# A minibinder against the lichenan-specific phosphotransferase enzyme IIA component

The surface covered by this binder was mostly helical, with nonpolar patches set among polar and charged side chains and a loop at one edge. It belonged to the lichenan-specific phosphotransferase enzyme IIA component from Bacillota. The binder was a helical miniprotein of 89 residues.

Target sequence: MEENANTVETGFNEQYIFKLISLSGDARSDIYKAFELVRNKEYEEAEKYLKKADEYIIKAHNLQTNFIQKEAQGIHMEINLLTIHAQDHLMTTLLSKDMIKYMIDMQKEINELKDKSNNCKGAEF

Starting binder sequence: SPLIVIARMLIRIVLIMLDRAEDNPDMRDEADAIRIVVERLKDEAKDAEKSGDDDEAEEIVLRLIFLMRYLPYLPSYYRSQHDDDDDDD

Computed backbone of the complex, before any changes:
Amino acid sequence: MEENANTVETGFNEQYIFKLISLSGDARSDIYKAFELVRNKEYEEAEKYLKKADEYIIKAHNLQTNFIQKEAQGIHMEINLLTIHAQDHLMTTLLSKDMIKYMIDMQKEINELKDKSNNCKGAEF
Amino acid sequence: SPLIVIARMLIRIVLIMLDRAEDNPDMRDEADAIRIVVERLKDEAKDAEKSGDDDEAEEIVLRLIFLMRYLPYLPSYYRSQHDDDDDDD
Repeated sequence: MEENANTVETGFNEQYIFKLISLSGDARSDIYKAFELVRNKEYEEAEKYLKKADEYIIKAHNLQTNFIQKEAQGIHMEINLLTIHAQDHLMTTLLSKDMIKYMIDMQKEINELKDKSNNCKGAEF
Repeated sequence: SPLIVIARMLIRIVLIMLDRAEDNPDMRDEADAIRIVVERLKDEAKDAEKSGDDDEAEEIVLRLIFLMRYLPYLPSYYRSQHDDDDDDD
């Protein structure tokens, strides 16, 4: 572990930014892994990764909800362009979740059609 | 101040988005919290205009931009949770 951070400043806004980006990235990675598993017909394992991604997304949503609730209570938290950029990571992750559902449905249909074609060839005996 | 003009425009946009969001029961509690924040920012913008405080005006604009990005996310988030038929809740 490197020691170049002898003046690291840690605050709620920096933790919020890091957590939101981190949770969003982990969810997006699990979403893409789930699709790879669907392509290989590993549907049960794919579902485990989608549920993990949902857990990360729920945690990220709760971070934003907590931020808004504190603001409504009059607790003003620091906000800057990095705070807003962190929201982009969550937005792209949610878009990935929506899109991957359609891709998974299509891939399952492709897998099914390939299975039917192979069964017809096998039945020629 | 250009920042105050921008802030007033953003307040109008966020209020329109809130009116649409409050029609969805899933989003109502979060929309209510955002409305409290927007009404406070509206008052703060009036104070910043009177005092000529551009630093305050800039902070108000950034908070409104944050809200403008958060509000459109909510329908997508709740749609994603609603479309998952595997939930037992």

Every binding verdict here came from a predicted interface score, and the structures too were computed rather than measured.

At the start, binder helix 2 lay against target H61, T65, E71 and A72. Helix 3 made a longer strip of contacts, placing binder F66, Y70, Y73 and Y77 on the target. Each design introduced one substitution into the parent, meaning the best sequence up to that point.

## The middle of helix 3 and the rim of helix 2

Y70F, in helix 3, was predicted to be harmful. The tyrosine had rested against target Q64 and I68, whereas the phenylalanine variant could not be placed reliably on the target. Only a hydroxyl was removed, which suggests that it mattered in this partly polar setting, although the parent's contacts did not show how.

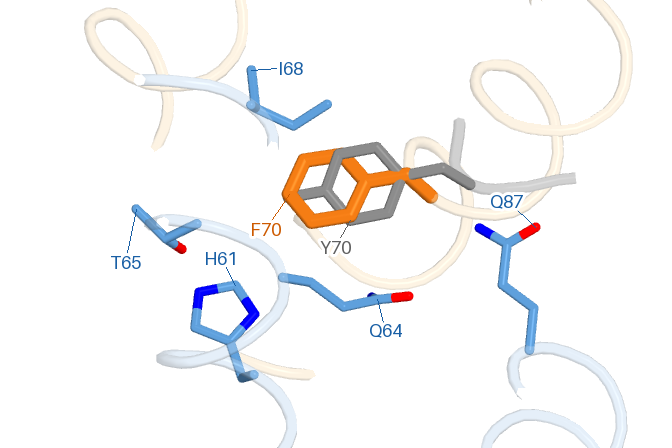
Y70F with target H61, Q64, T65, I68 and Q87; close-ups show the old side chain in gray, the new in orange and target residues in blue. Dashes in these pictures mark polar contacts in a single prediction; a bond that most other predictions lack is treated as absent in the text.

R40Q, in helix 2, scored about level with the parent. Arginine had hydrogen-bonded to the backbone of target E71 and A72, and glutamine kept the bond to A72 while also leaning on that residue. Elsewhere, binder F66 exchanged target I68 for Y16, and binder R79 paired with target D98. A positive charge at position 40 appeared unnecessary.

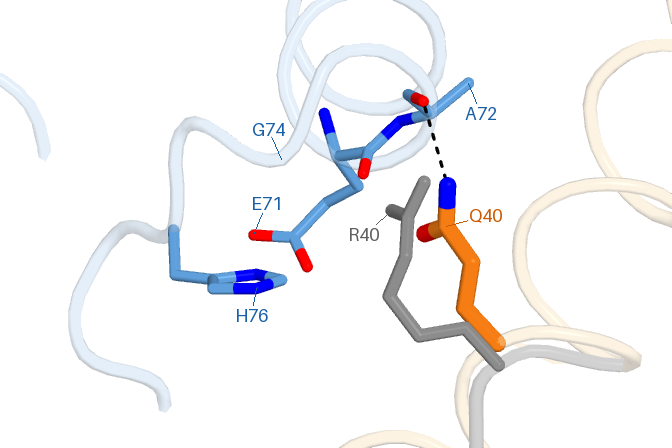
R40Q beside target E71, A72, G74 and H76.

With R69P, in helix 3, predicted affinity was lower. Arginine had laid its aliphatic stem on target I84 and formed a salt bridge with target D88, but the proline variant gave no trustworthy binding arrangement. Proline has neither a charge nor a backbone NH, so it probably both removed the ion pair and disturbed the helix.

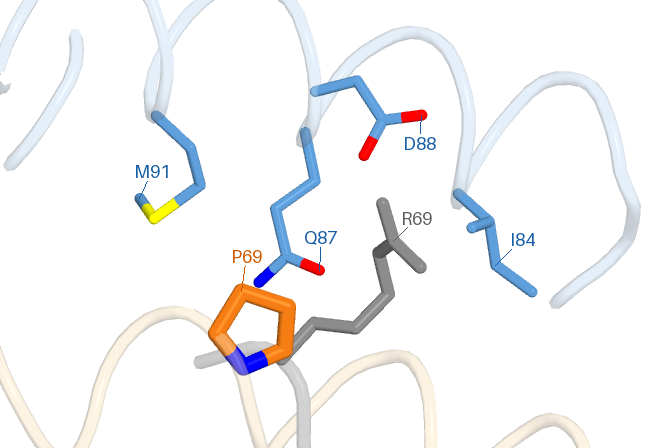
R69P with target I84, Q87, D88 and M91.

L74R, further along helix 3, was predicted to be harmless but no improvement. Leucine had only grazed target H61, and arginine found no lasting partner. The binder shifted, adding packing through its F66 and L67 while losing the hydrogen bonds from its E30 to target H61 and T65 and from its Y73 to target H61. These changes may have offset one another.

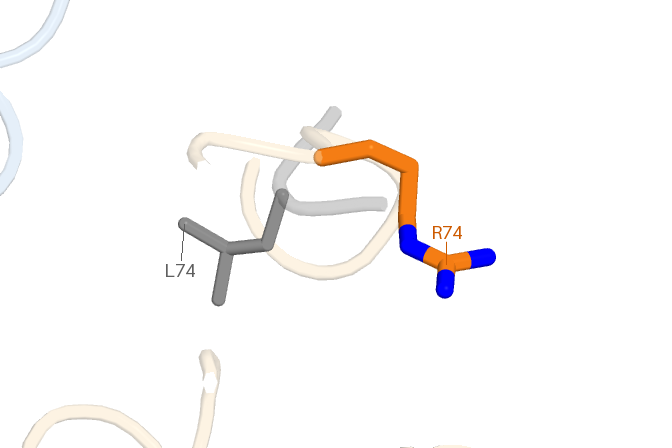
L74R, with the old binder laid onto the new pose and no target residue near enough to draw.

## Along helix 2

V37D gave a poorer predicted binder. Valine had sat against target E71 and A72, and with aspartate the binder's placement became uncertain. A likely reason is that a carboxylate is costly to bury, especially beside the negative charge of the target's glutamate.

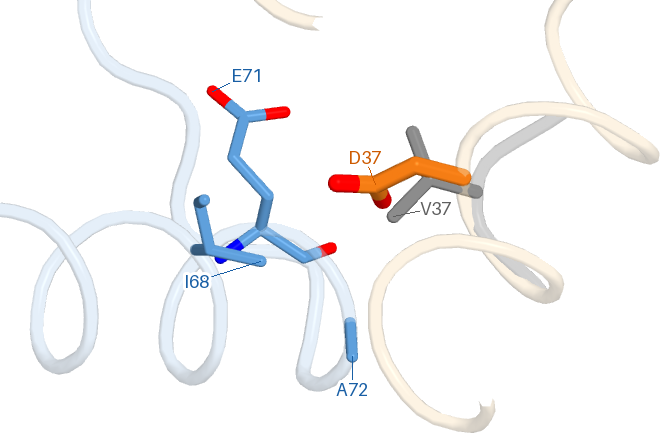
V37D facing target I68, E71 and A72.

R40T left predicted affinity essentially unchanged. The short threonine made no consistent contact, giving up both of arginine's hydrogen bonds to the backbone of target E71 and A72. Together with R40Q, this implied that those bonds contributed little, perhaps because water can replace them at the rim.

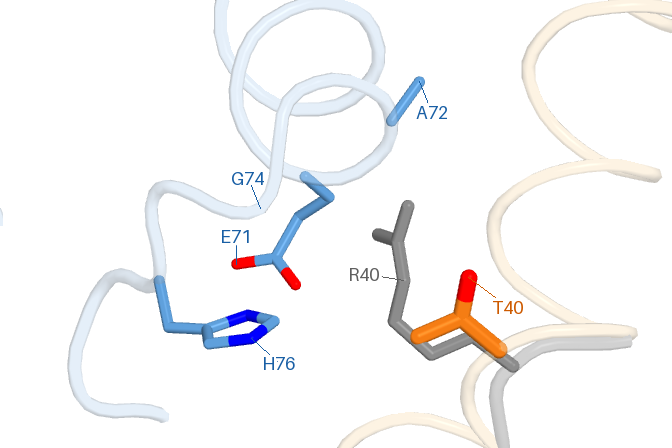
R40T near target E71, A72, G74 and H76.

E44Q was also neutral by the score, so the starting sequence remained the parent. Glutamate had brushed H76 in the target's loop, and glutamine held no stable contact. Binder L62, F66 and L67 gained packing, while binder E30 and Y73 lost the same hydrogen bonds as in L74R. The charge at this peripheral position seemed dispensable.

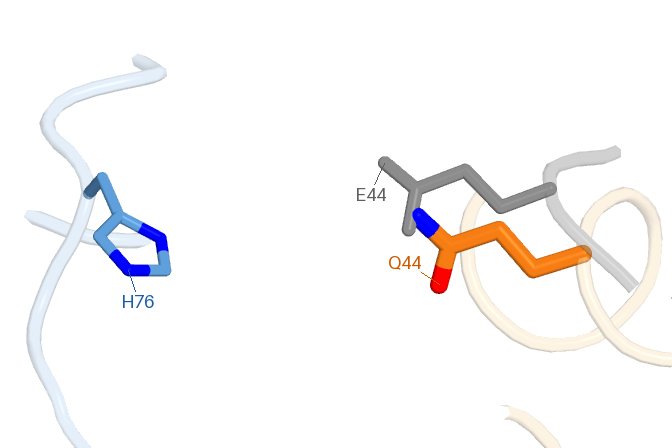
E44Q and target H76.

## Along helix 3

R69K scored above the parent and was carried forward. Like arginine, lysine lay against target I84 and formed a salt bridge with target D88. The differences arose elsewhere: binder L62 gained contacts with target I79, L81 and I84, and binder E30 lost its bonds to target H61 and T65. The unchanged local contacts did not explain the gain, though the smaller charged group may have let the helix settle differently.

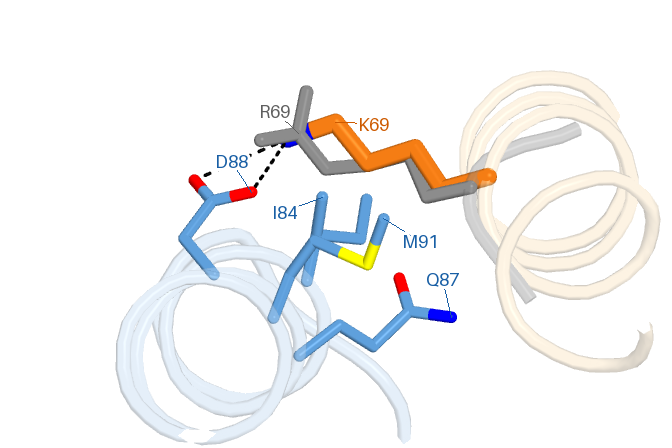
R69K with target I84, Q87, D88 and M91.

Y73L, made on the R69K parent, had a far lower predicted affinity. Tyrosine had hydrogen-bonded to target H61 and covered target L90, M91 and L94. Leucine still touched that nonpolar patch but bonded to H61 through its backbone. Some packing was gained around binder F66 and K69, and some was lost at binder L62 and Y77.

The contacts alone did not account for so large a drop, since the tyrosine's bond to target H61 had vanished in L74R and E44Q without a net penalty. Possibly the broad aromatic ring filled this site in a way leucine could not.

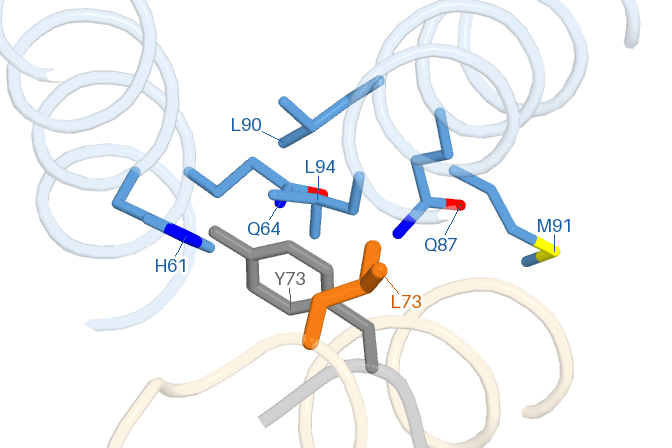
Y73L among target H61, Q64, Q87, L90, M91 and L94.

S80Q, toward the end of helix 3, scored much like the parent. Serine had hydrogen-bonded to target K97 through both side chain and backbone. The longer glutamine instead bonded to target D98 and the backbone of L94, and lay against K97 and D98. Reaching more partners brought no predicted advantage, perhaps because ordering a flexible side chain has its own cost.

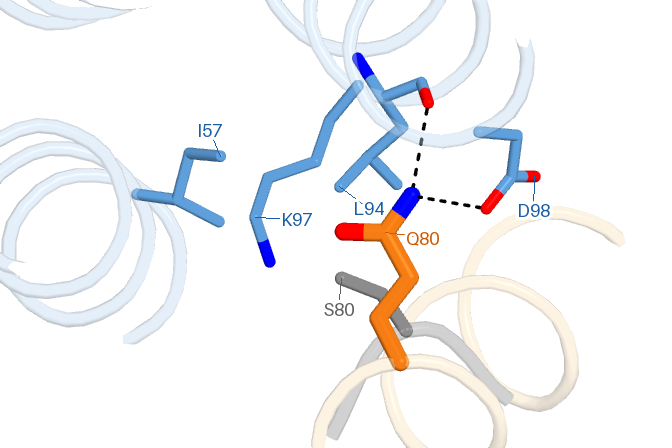
S80Q with target I57, L94, K97 and D98.

Y77F was predicted to be harmless, though it was not kept. Phenylalanine preserved the tyrosine's packing against target I57 and H61 and also reached I58. In contrast to binder position 70, the ring alone appeared sufficient here.

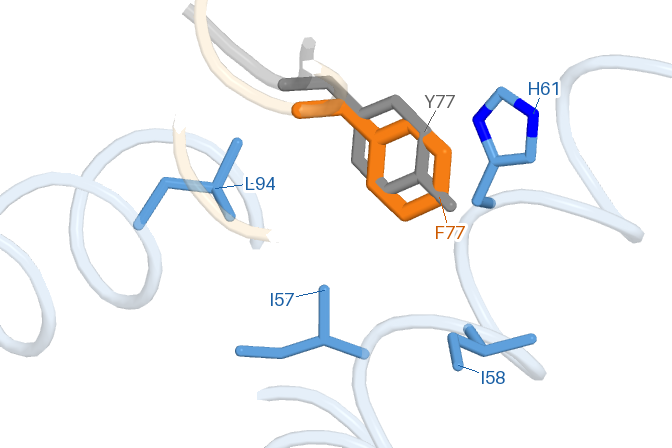
Y77F beside target I57, I58, H61 and L94.

Predicted affinity was higher with P72L, which joined R69K in the parent. Proline had made no persistent contact, and leucine only skimmed target M91. Across on helix 2, binder E30 regained its bond to target H61, and binder A33 and I34 met target I68, while binder E44, L62 and F66 each gave up a contact. With so little direct contact at position 72, the benefit plausibly came from removing a proline from within helix 3.

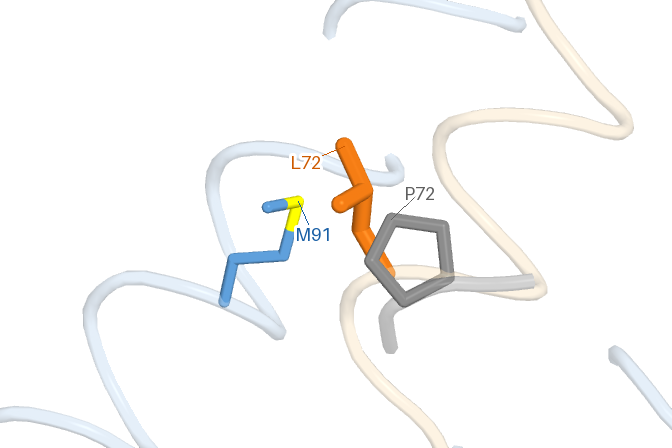
P72L and target M91.

## The nonpolar contacts of both helices

V37I, in helix 2, was neither superior nor inferior by the score. Isoleucine touched target I68, E71 and A72, just as valine did in this parent. Nearby, binder Y70 gained contacts with target H61 and T65, while binder E30 lost its bond to H61 and binder A33 left target I68. Read alongside V37D, the result suggested room for an extra carbon but little tolerance for a negative charge.

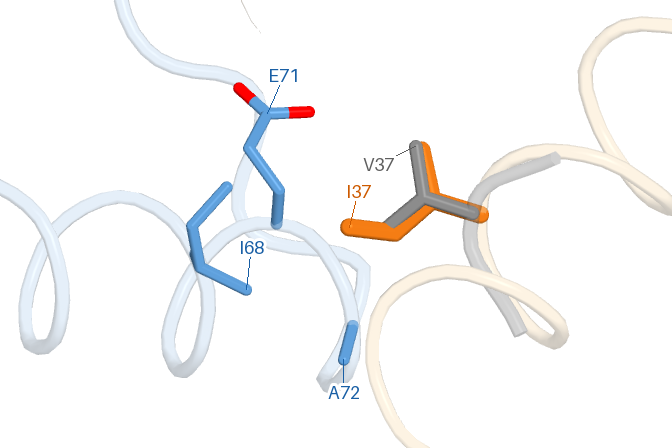
V37I facing target I68, E71 and A72.

Y77N, in helix 3, scored below the parent. Tyrosine had spanned target I57, H61 and L94, whereas the small, polar asparagine reached only L94. Because phenylalanine had been tolerated here, the loss was most easily attributed to the missing ring and the surface it covered.

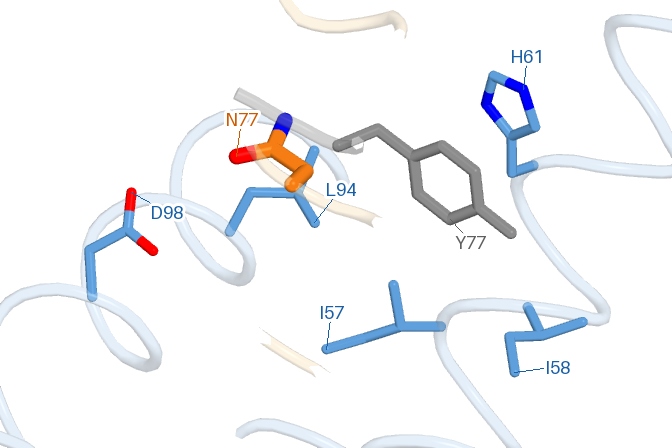
Y77N with target I57, I58, H61, L94 and D98.

F66V, also in helix 3, made little difference to predicted affinity. Phenylalanine had nestled among target Y16, F67, I79, T83, I84 and Q87. Valine lost Y16 and T83 but kept the others, along with the hydrogen bond from its own backbone to target Q87. A smaller nonpolar group apparently sufficed, so a wealth of contacts was a poor guide to whether the ring was needed.

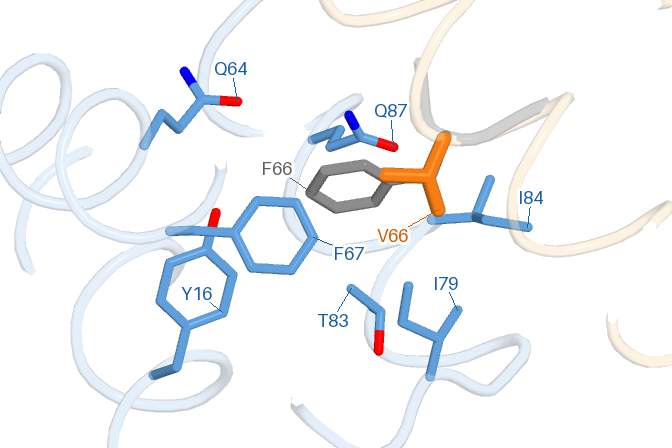
F66V among target Y16, Q64, F67, I79, T83, I84 and Q87.

A33L, in helix 2, was predicted to be helpful and was retained. Alanine had touched only target I68, while leucine extended across I68 and Q69. Binder Y73 also gained packing against target H61. The larger side chain probably buried surface that the methyl group had left open, while remaining well suited to a helix.

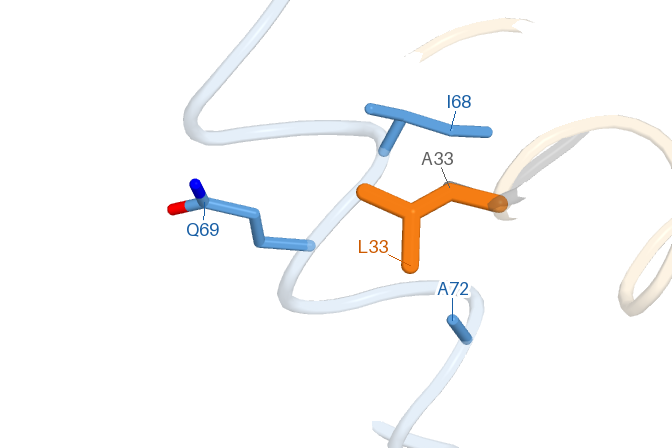
A33L with target I68, Q69 and A72.

## The interface as a whole

The best design was A33L/R69K/P72L. It was a far better predicted binder than the starting sequence, and its interface was modelled with confidence.

Final binder sequence: SPLIVIARMLIRIVLIMLDRAEDNPDMRDEADLIRIVVERLKDEAKDAEKSGDDDEAEEIVLRLIFLMKYLLYLPSYYRSQHDDDDDDD

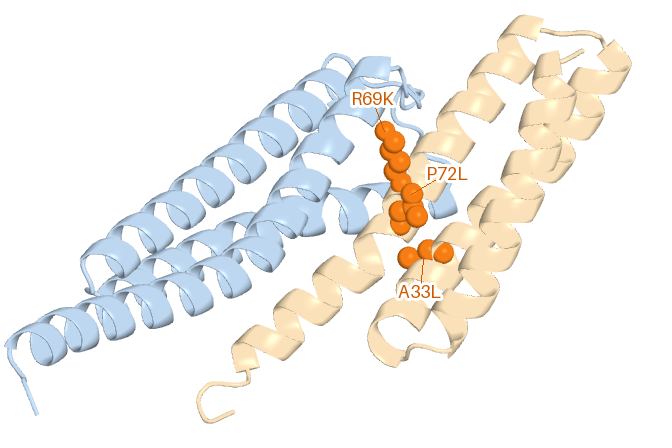
The final complex, with the target in pale blue, the binder in pale orange and the A33L/R69K/P72L side chains as orange spheres.

On binder helix 3, the predictions favored a row of aromatic side chains: tyrosine at 73 over target H61, L90, M91 and L94, tyrosine at 70 against target Q64 and I68, and tyrosine or phenylalanine at 77 beside target I57. Binder position 69 was best served by a positive side chain that crossed target I84 to reach D88, with lysine preferred to arginine. Position 66 accepted either phenylalanine or valine.

On binder helix 2, they favored aliphatic residues over target I68 to A72, namely leucine at 33 and valine or isoleucine at 37. Binder positions 40 and 44, like 74 and 80 on helix 3, were indifferent to the polar or charged replacements tried. The choices to avoid in the binder, by these predictions, were proline at 69 or 72, aspartate at 37, loss of the hydroxyl at 70, and loss of the ring at 77 or, above all, at 73.